The starting design is a 94-residue minibinder that lays its first and third helices along a helical stretch of its target, an EAL domain-containing protein from Cheoctovirus.

Target: MMFVERAKADMELWDRTPCVEIEVLTGMTAAEDAYRRAPETVAELVAEVERLRAEKLGLEISESNLLVELRDEVERLRCRLQELGETA

Starting design: SAGEIEASIALLERQIELLEQLQAAAADLQAADSDEGKQRAADTIYDVARRMEDSIADFRRRNGDGSPRVQELIRQIFRQISLALRLVEEIVNN

Predicted structure:
């Protein structure tokens, strides 16, 4: 069952539920389960977002460090090339 | 030799240009809000990665492995390519 279809089914259940007796027996049990699972699902999503952000930051730092090293080596080689031209 | 130094400069300057393009495409991939946008960014990453590899292969064919420092930078370039391709897998194929 897709998430959207499950949400619709849950809403239809609440609409058809008579007030006091079913609210106590079925509504509280279903609501209790949904309530308990929602915080865990949010926590899992937050942890995944934090993991992805850390991975993104690590990639960005690695890219920046490599670009610095490449540019430094190019400059070193240009200096070396100029020195060879001057001593030739 | 001066020829070997010139070839190394050309390689590294080309890799800098391509690495900047790889960064831009990776950012586009992460920012895309549609499957078409994600696929376009992924295709750019594949194209840039292929050009980076081809440039290195051409350098090696003409000049050998280069200095130990150039060899180390080439290894870091391949690692960066691998990271970008893993990002494509995580965002497009999952």
């Amino acid at each position: 069952m897709m998430f959207v279809e499950r949400a619709k089914a849950d809403m239809e259940l609440w609409d058809r539920t008579p007030c006091v007796e079913i609210e106590v027996l079925t509504g509280m049990t279903a609501a209790e389960d949904a309530y308990r699972r929602a915080p865990e699902t949010v926590a899992e999503l937050v942890a995944e977002v934090e993991r992805l952000r850390a991975e993104k930051l690590g990639l960005e730092i690695s890219e920046s460090n490599l670009l610095v090293e490449l540019r430094d080596e190019v400059e070193r080689l240009r200096c070396r090339l100029q020195e060879l031209g001057e001593t030739a | 030799s001066a020829g070997e130094i010139e070839a190394s400069i050309a390689l590294l300057e080309r890799q800098i240009e391509l690495l900047e393009q790889l960064q831009a495409a990776a950012a586009d991939l992460q920012a895309a809000d549609s499957d078409e946008g994600k696929q376009r960014a992924a295709d750019t990453i594949y194209d840039v990665a292929r050009r980076m590899e081809d440039s290195i292969a051409d350098f090696r064919r003409r000049n050998g492995d280069g200095s130990p420092r150039v060899q180390e930078l080439i290894r870091q370039i391949f690692r960066q390519i691998s990271l970008a391709l893993r990002l494509v897998e995580e965002i497009v194929n999952n």

Every structure here is predicted, and every verdict on binding is computed from those models, not measured. Each mutant is compared with the parent sequence, the best design so far, and its changes carry forward only if it improves on it.

## Mutant 1

Q: Binder E6 touches target L81, and binder L12 meets target E73 and V74. What follows from E to D at position 6 with L to F at position 12?

A: This is a poorer predicted binder, with no reliable placement on the target. The ring may crowd the interface, but either change could be responsible.

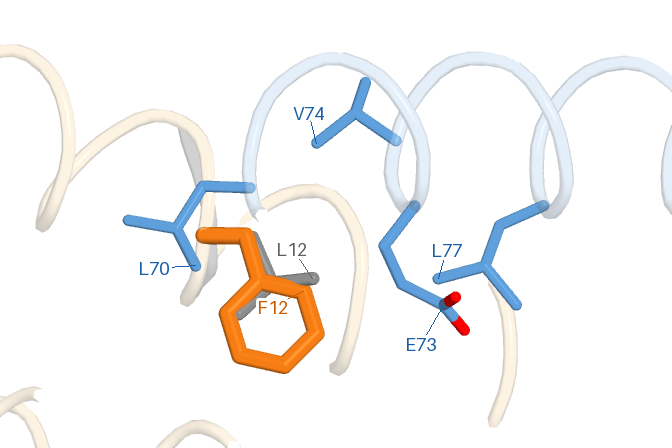
L to F at position 12 near target L70, E73, V74 and L77, with the old side chain gray, the new orange and target residues blue. Dashes in these pictures mark polar contacts in a single prediction; a bond that most other predictions lack is treated as absent in the text.

## Mutant 2

Q: Binder L19 rests against target L66 and L67. What does L to M at position 19 do?

A: Predicted binding is about the same. Methionine keeps both contacts and reaches target E63, so either hydrophobic chain seems to fit.

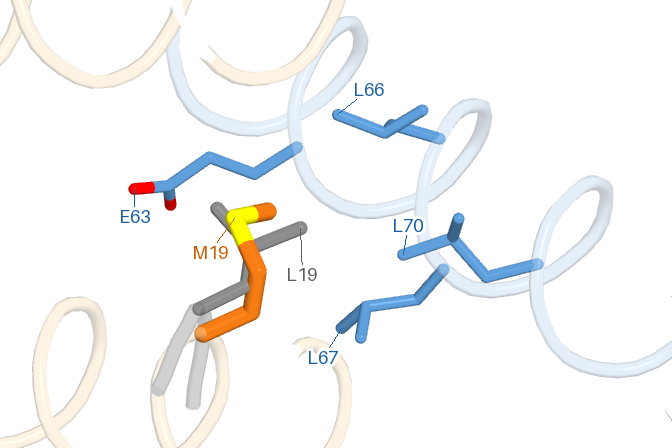
L to M at position 19, near target E63, L66, L67 and L70.

## Mutant 3

Q: Binder T44, in helix 2, and F78, in helix 3, make no steady target contact. What about T to R at position 44 with F to L at position 78?

A: The prediction hardly moves, probably because neither new residue engages the target either.

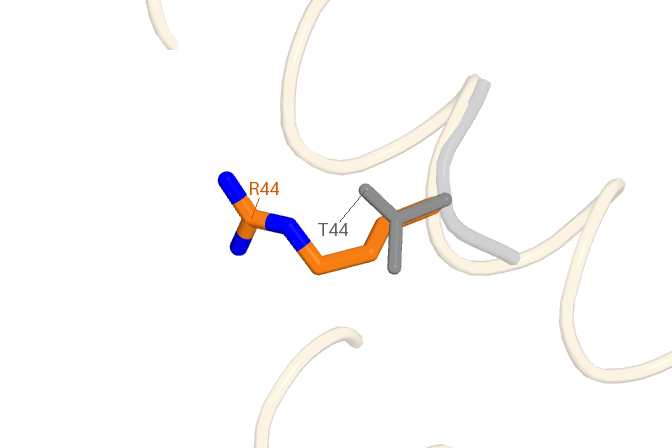
T to R at position 44, with no target residue near enough to draw.

## Mutant 4

Q: Binder Q23 touches and hydrogen-bonds to target E63. How does Q to R at position 23 fare?

A: It is a better predicted binder and becomes the parent sequence. Arginine lies against target E63 without the hydrogen bond. Positive charge may suit that acidic neighbor in this pose, though no salt bridge appears.

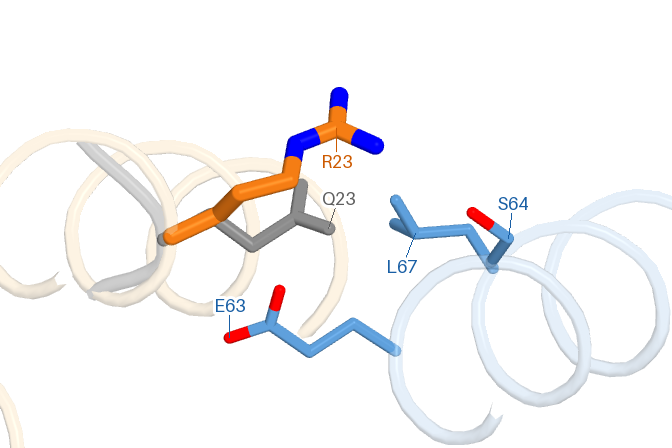
Q to R at position 23, near target E63, S64 and L67.

## Mutant 5

Q: Binder G3 has no steady partner, Q76 touches target L66 and hydrogen-bonds to target E69, and binder L83 meets target L59. What comes of G to A at position 3, Q to R at position 76 and L to A at position 83?

A: The result is a poorer predicted binder. Arginine forms a salt bridge with target E69, but binder A83 only grazes target L59. Lost hydrophobic packing may outweigh the new charge pair.

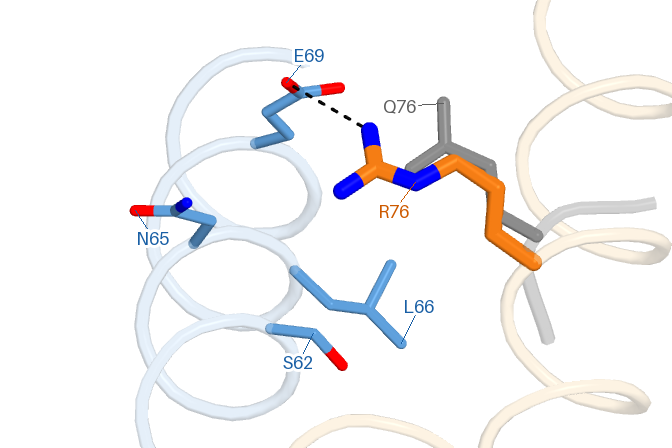
Q to R at position 76, near target S62, N65, L66 and E69.

## Mutant 6

Q: Binder A2 grazes target L81 and L84, binder L12 meets target E73 and V74, and binder E20 touches target L67 and salt-bridges to target R71. What about A to S at position 2, L to V at position 12 and E to D at position 20?

A: A far poorer predicted binder emerges, without a dependable pose. Shortening two central side chains may leave their partners out of reach.

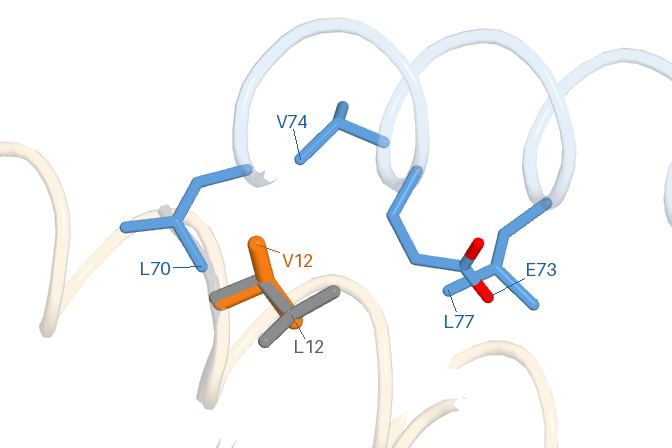
L to V at position 12, near target L70, E73, V74 and L77.

## Mutant 7

Q: Binder S1 has no steady contact, R69 salt-bridges to target E69 and touches target E73, and binder L73 meets target L70 and E73. What follows S to F at position 1, R to H at position 69 and L to I at position 73?

A: This is a far poorer predicted binder that cannot be placed confidently. Histidine, shorter and mostly neutral, probably loses the salt bridge, though no change is isolated.

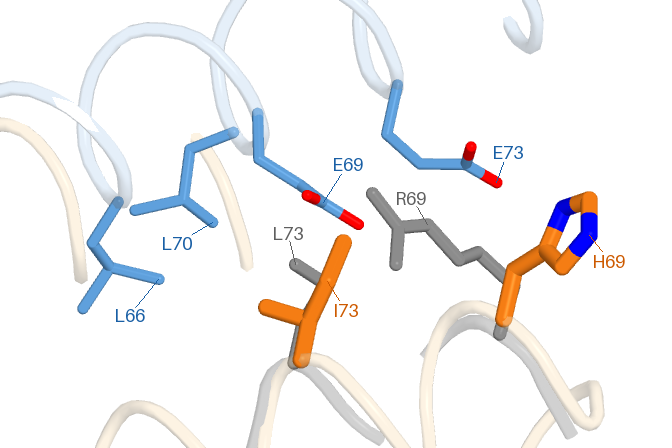
L to I at position 73 and R to H at position 69, near target L66, E69, L70 and E73.

## Mutant 8

Q: Binder R86 only brushes target E55. Does R to Q at position 86 matter?

A: Yes, it makes a poorer predicted binder, although glutamine gains a hydrogen bond to target E55. The contacts do not explain the decline.

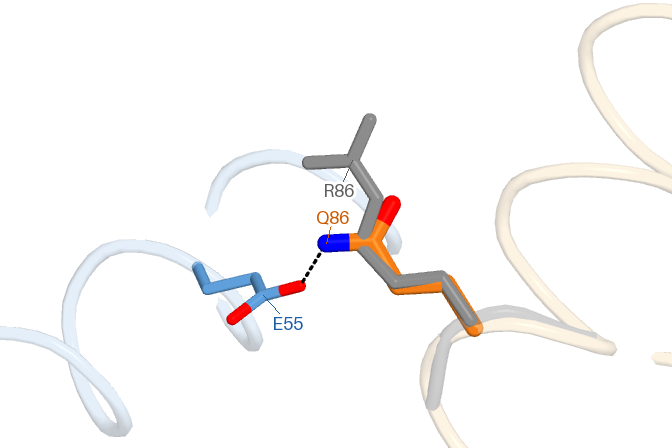
R to Q at position 86, near target E55.

## Mutant 9

Q: Binder E20 lies against target L67 and pairs with target R71. What happens with E to G at position 20?

A: The mutant is a far poorer predicted binder. Both contacts vanish, though binder L73 gains one with target E69. The lost salt bridge and packing probably matter, and glycine may also loosen the helix.

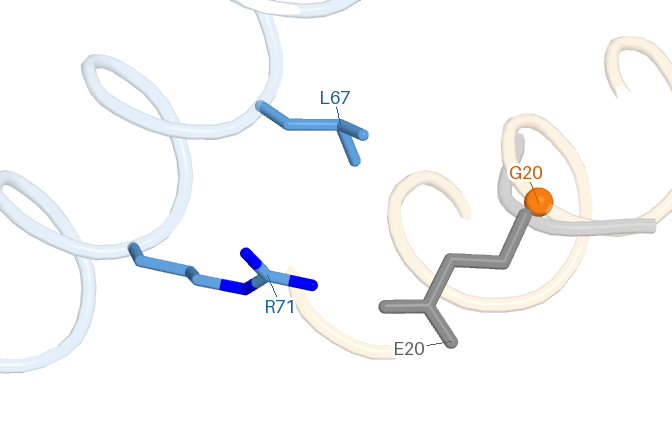
E to G at position 20, near target L67 and R71.

## Mutant 10

Q: Binder L12 sits against target E73 and V74. How does L to V at position 12 fare alone?

A: It gives a poorer predicted binder. Valine touches target L70 and V74 but loses E73. Its short, beta-branched chain may fill the space less well and favor the helix less.

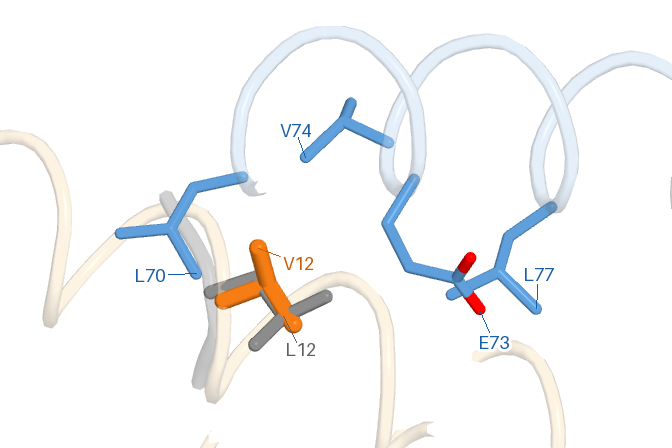
L to V at position 12, near target L70, E73, V74 and L77.

## Mutant 11

Q: Binder E6, R23 and Q30 touch target L81, E63 and K56, respectively. What about E to A at position 6, R to Q at position 23 and Q to L at position 30?

A: Together they make a poorer predicted binder. Alanine scarcely reaches target L81, while the other two keep their partners. Undoing the earlier gain at position 23 likely contributes.

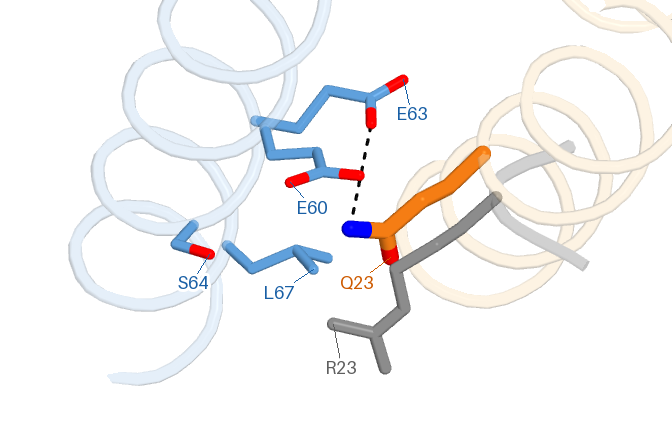
R to Q at position 23, near target E60, E63, S64 and L67.

## Mutant 12

Q: Binder E6 and R23 meet target L81 and E63, respectively, and binder L87 grazes target L59. What follows E to D at position 6, R to K at position 23 and L to G at position 87?

A: It is a poorer predicted binder, and the pose shifts. Lysine meets target I61 and S62, aspartate only skims target L81, and binder Q80 loses its hydrogen bond to target S62. The smaller side chains may anchor the helices less well.

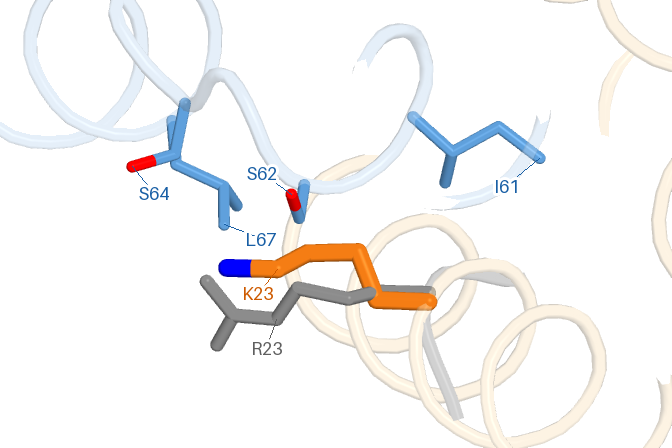
R to K at position 23, near target I61, S62, S64 and L67, with the old binder laid onto the new pose.

## Mutant 13

Q: Binder G3 has no steady contact, E6 touches target L81, and binder S8 grazes target L77. What comes of G to A at position 3, E to R at position 6 and S to E at position 8?

A: A better predicted binder results, and it becomes the parent sequence. The contacts are essentially unchanged and do not explain the gain. Alanine and glutamate may steady the helix, but no single change can take the credit.

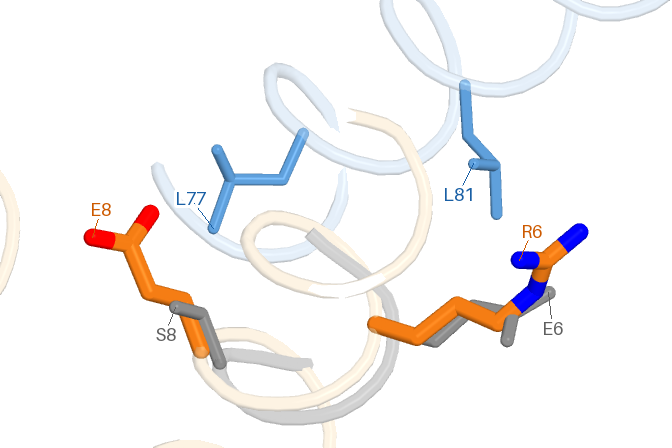
E to R at position 6 and S to E at position 8, near target L77 and L81.

## Mutant 14

Q: Binder E90 salt-bridges to target R51 but sits near the like charge of target E55. What does E to I at position 90 do?

A: Predicted binding stays level. Isoleucine rests against target L52 and E55, and binder R86 pairs with target E55, perhaps offsetting the lost bridge.

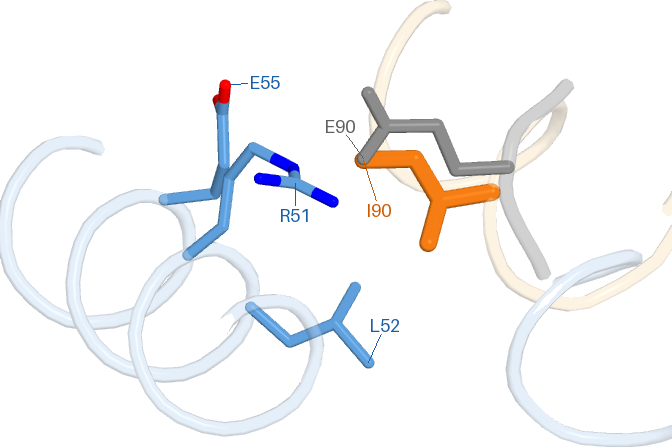
E to I at position 90, near target R51, L52 and E55.

## Mutant 15

Q: Binder R23 touches target E63, and binder R86 brushes target E55. What about R to K at position 23 with R to Q at position 86?

A: This is a better predicted binder and the new parent sequence. Lysine meets target L67, and glutamine meets target L57. Binder A26 gains target I61, while binder Q30 and Q80 now hydrogen-bond to the target's A54 backbone and S64, respectively. Both changes appeared in poorer mutants, so their value probably depends on this rearranged setting.

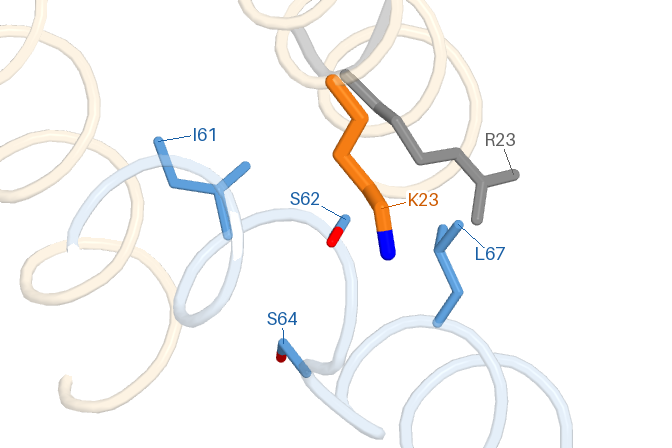
R to K at position 23, near target I61, S62, S64 and L67, with the old binder laid onto the new pose.

## Mutant 16

Q: Binder E90 now lies against target R53 and A54. How does E to V at position 90 fare?

A: It is a comparable predicted binder. Valine keeps both contacts and adds target E50, though binder Q80 and L87 lose contacts. Charge here appears dispensable.

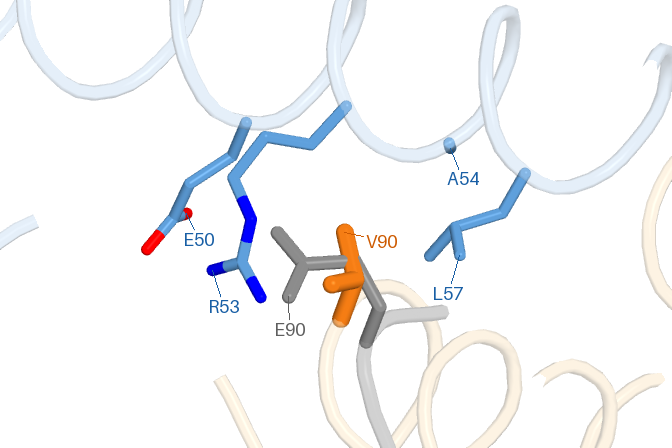
E to V at position 90, near target E50, R53, A54 and L57.

## Mutant 17

Q: Binder R6 now touches target L81, salt-bridges to target E86 and hydrogen-bonds to the target's T87 backbone. Binder E8 grazes target L77, and binder E90 meets target R53 and A54. What follows R to E at position 6, E to S at position 8 and E to I at position 90?

A: The mutant is a far poorer predicted binder. Position 6 keeps only target L81, isoleucine has no steady partner, and several rearranged contacts disappear. Reversing the charge near target E86 is a plausible cause, though it is not isolated.

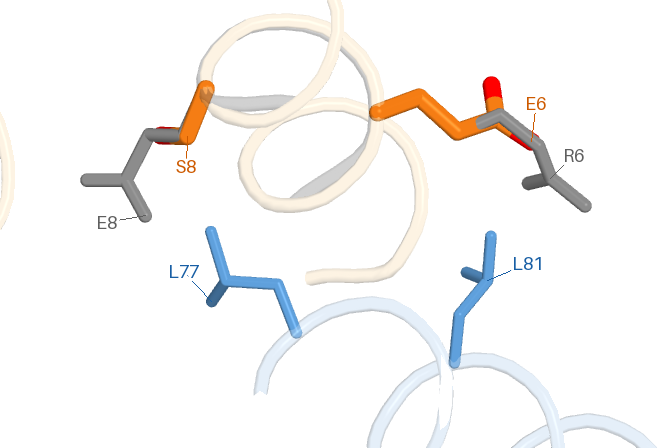
R to E at position 6 and E to S at position 8, near target L77 and L81, with the old binder laid onto the new pose.

## Mutant 18

Q: Binder I9 nestles among target L77, R78 and L81. What does I to M at position 9 do?

A: Predicted binding is much the same. Methionine keeps the same partners, suggesting some freedom in hydrophobic shape.

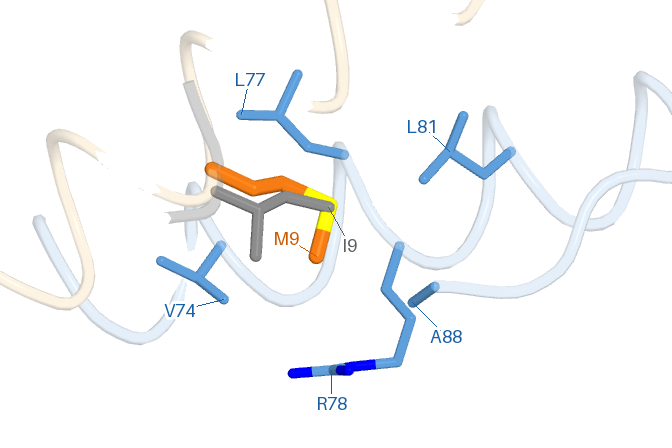
I to M at position 9, near target V74, L77, R78, L81 and A88.

## Mutant 19

Q: Binder K23 rests against target L67. What happens with K to Q at position 23?

A: It is about as good a predicted binder. Glutamine touches target I61 and hydrogen-bonds to its backbone. With this position no longer against target E63, positive charge seems unnecessary.

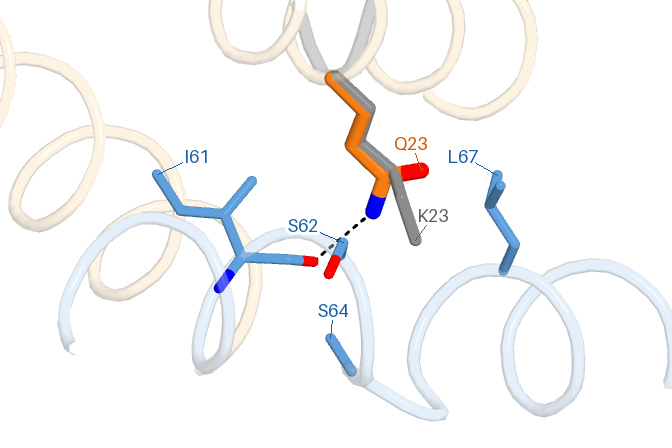
K to Q at position 23, near target I61, S62, S64 and L67.

## What the target favors

The best design is mutant 15, a far better predicted binder than the start, with a confidently modelled interface. Its new residues are A3, R6, E8, K23 and Q86.

Final design: SAAEIRAEIALLERQIELLEQLKAAAADLQAADSDEGKQRAADTIYDVARRMEDSIADFRRRNGDGSPRVQELIRQIFRQISLALQLVEEIVNN

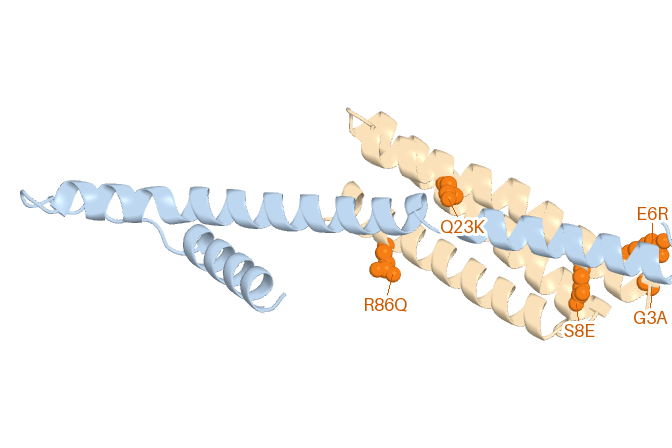
The final complex, with the target pale blue, the binder pale orange and side chains that differ from the start as orange spheres.

The predictions favor a hydrophobic stripe, binder I5, I9, L12, I16, L19 and L73, along the target helix from L66 to L81. Methionine is tolerated at binder positions 9 and 19, while leucine fares best of those tried at 12. Opposite charges flank the stripe: binder R6, E13, E20 and R69 pair with target E86, R78, R71 and E69, respectively.

Farther along, binder L83, Q86 and L87 cover the target around L57 and I61. In this arrangement, binder position 23 accepts lysine or glutamine, and position 90 glutamate or valine. The predictions argue against shortening binder L12 or E20 and, from combined changes only, against an acid at position 6, altering positions 69 and 73, or trimming the leucines at 83 and 87.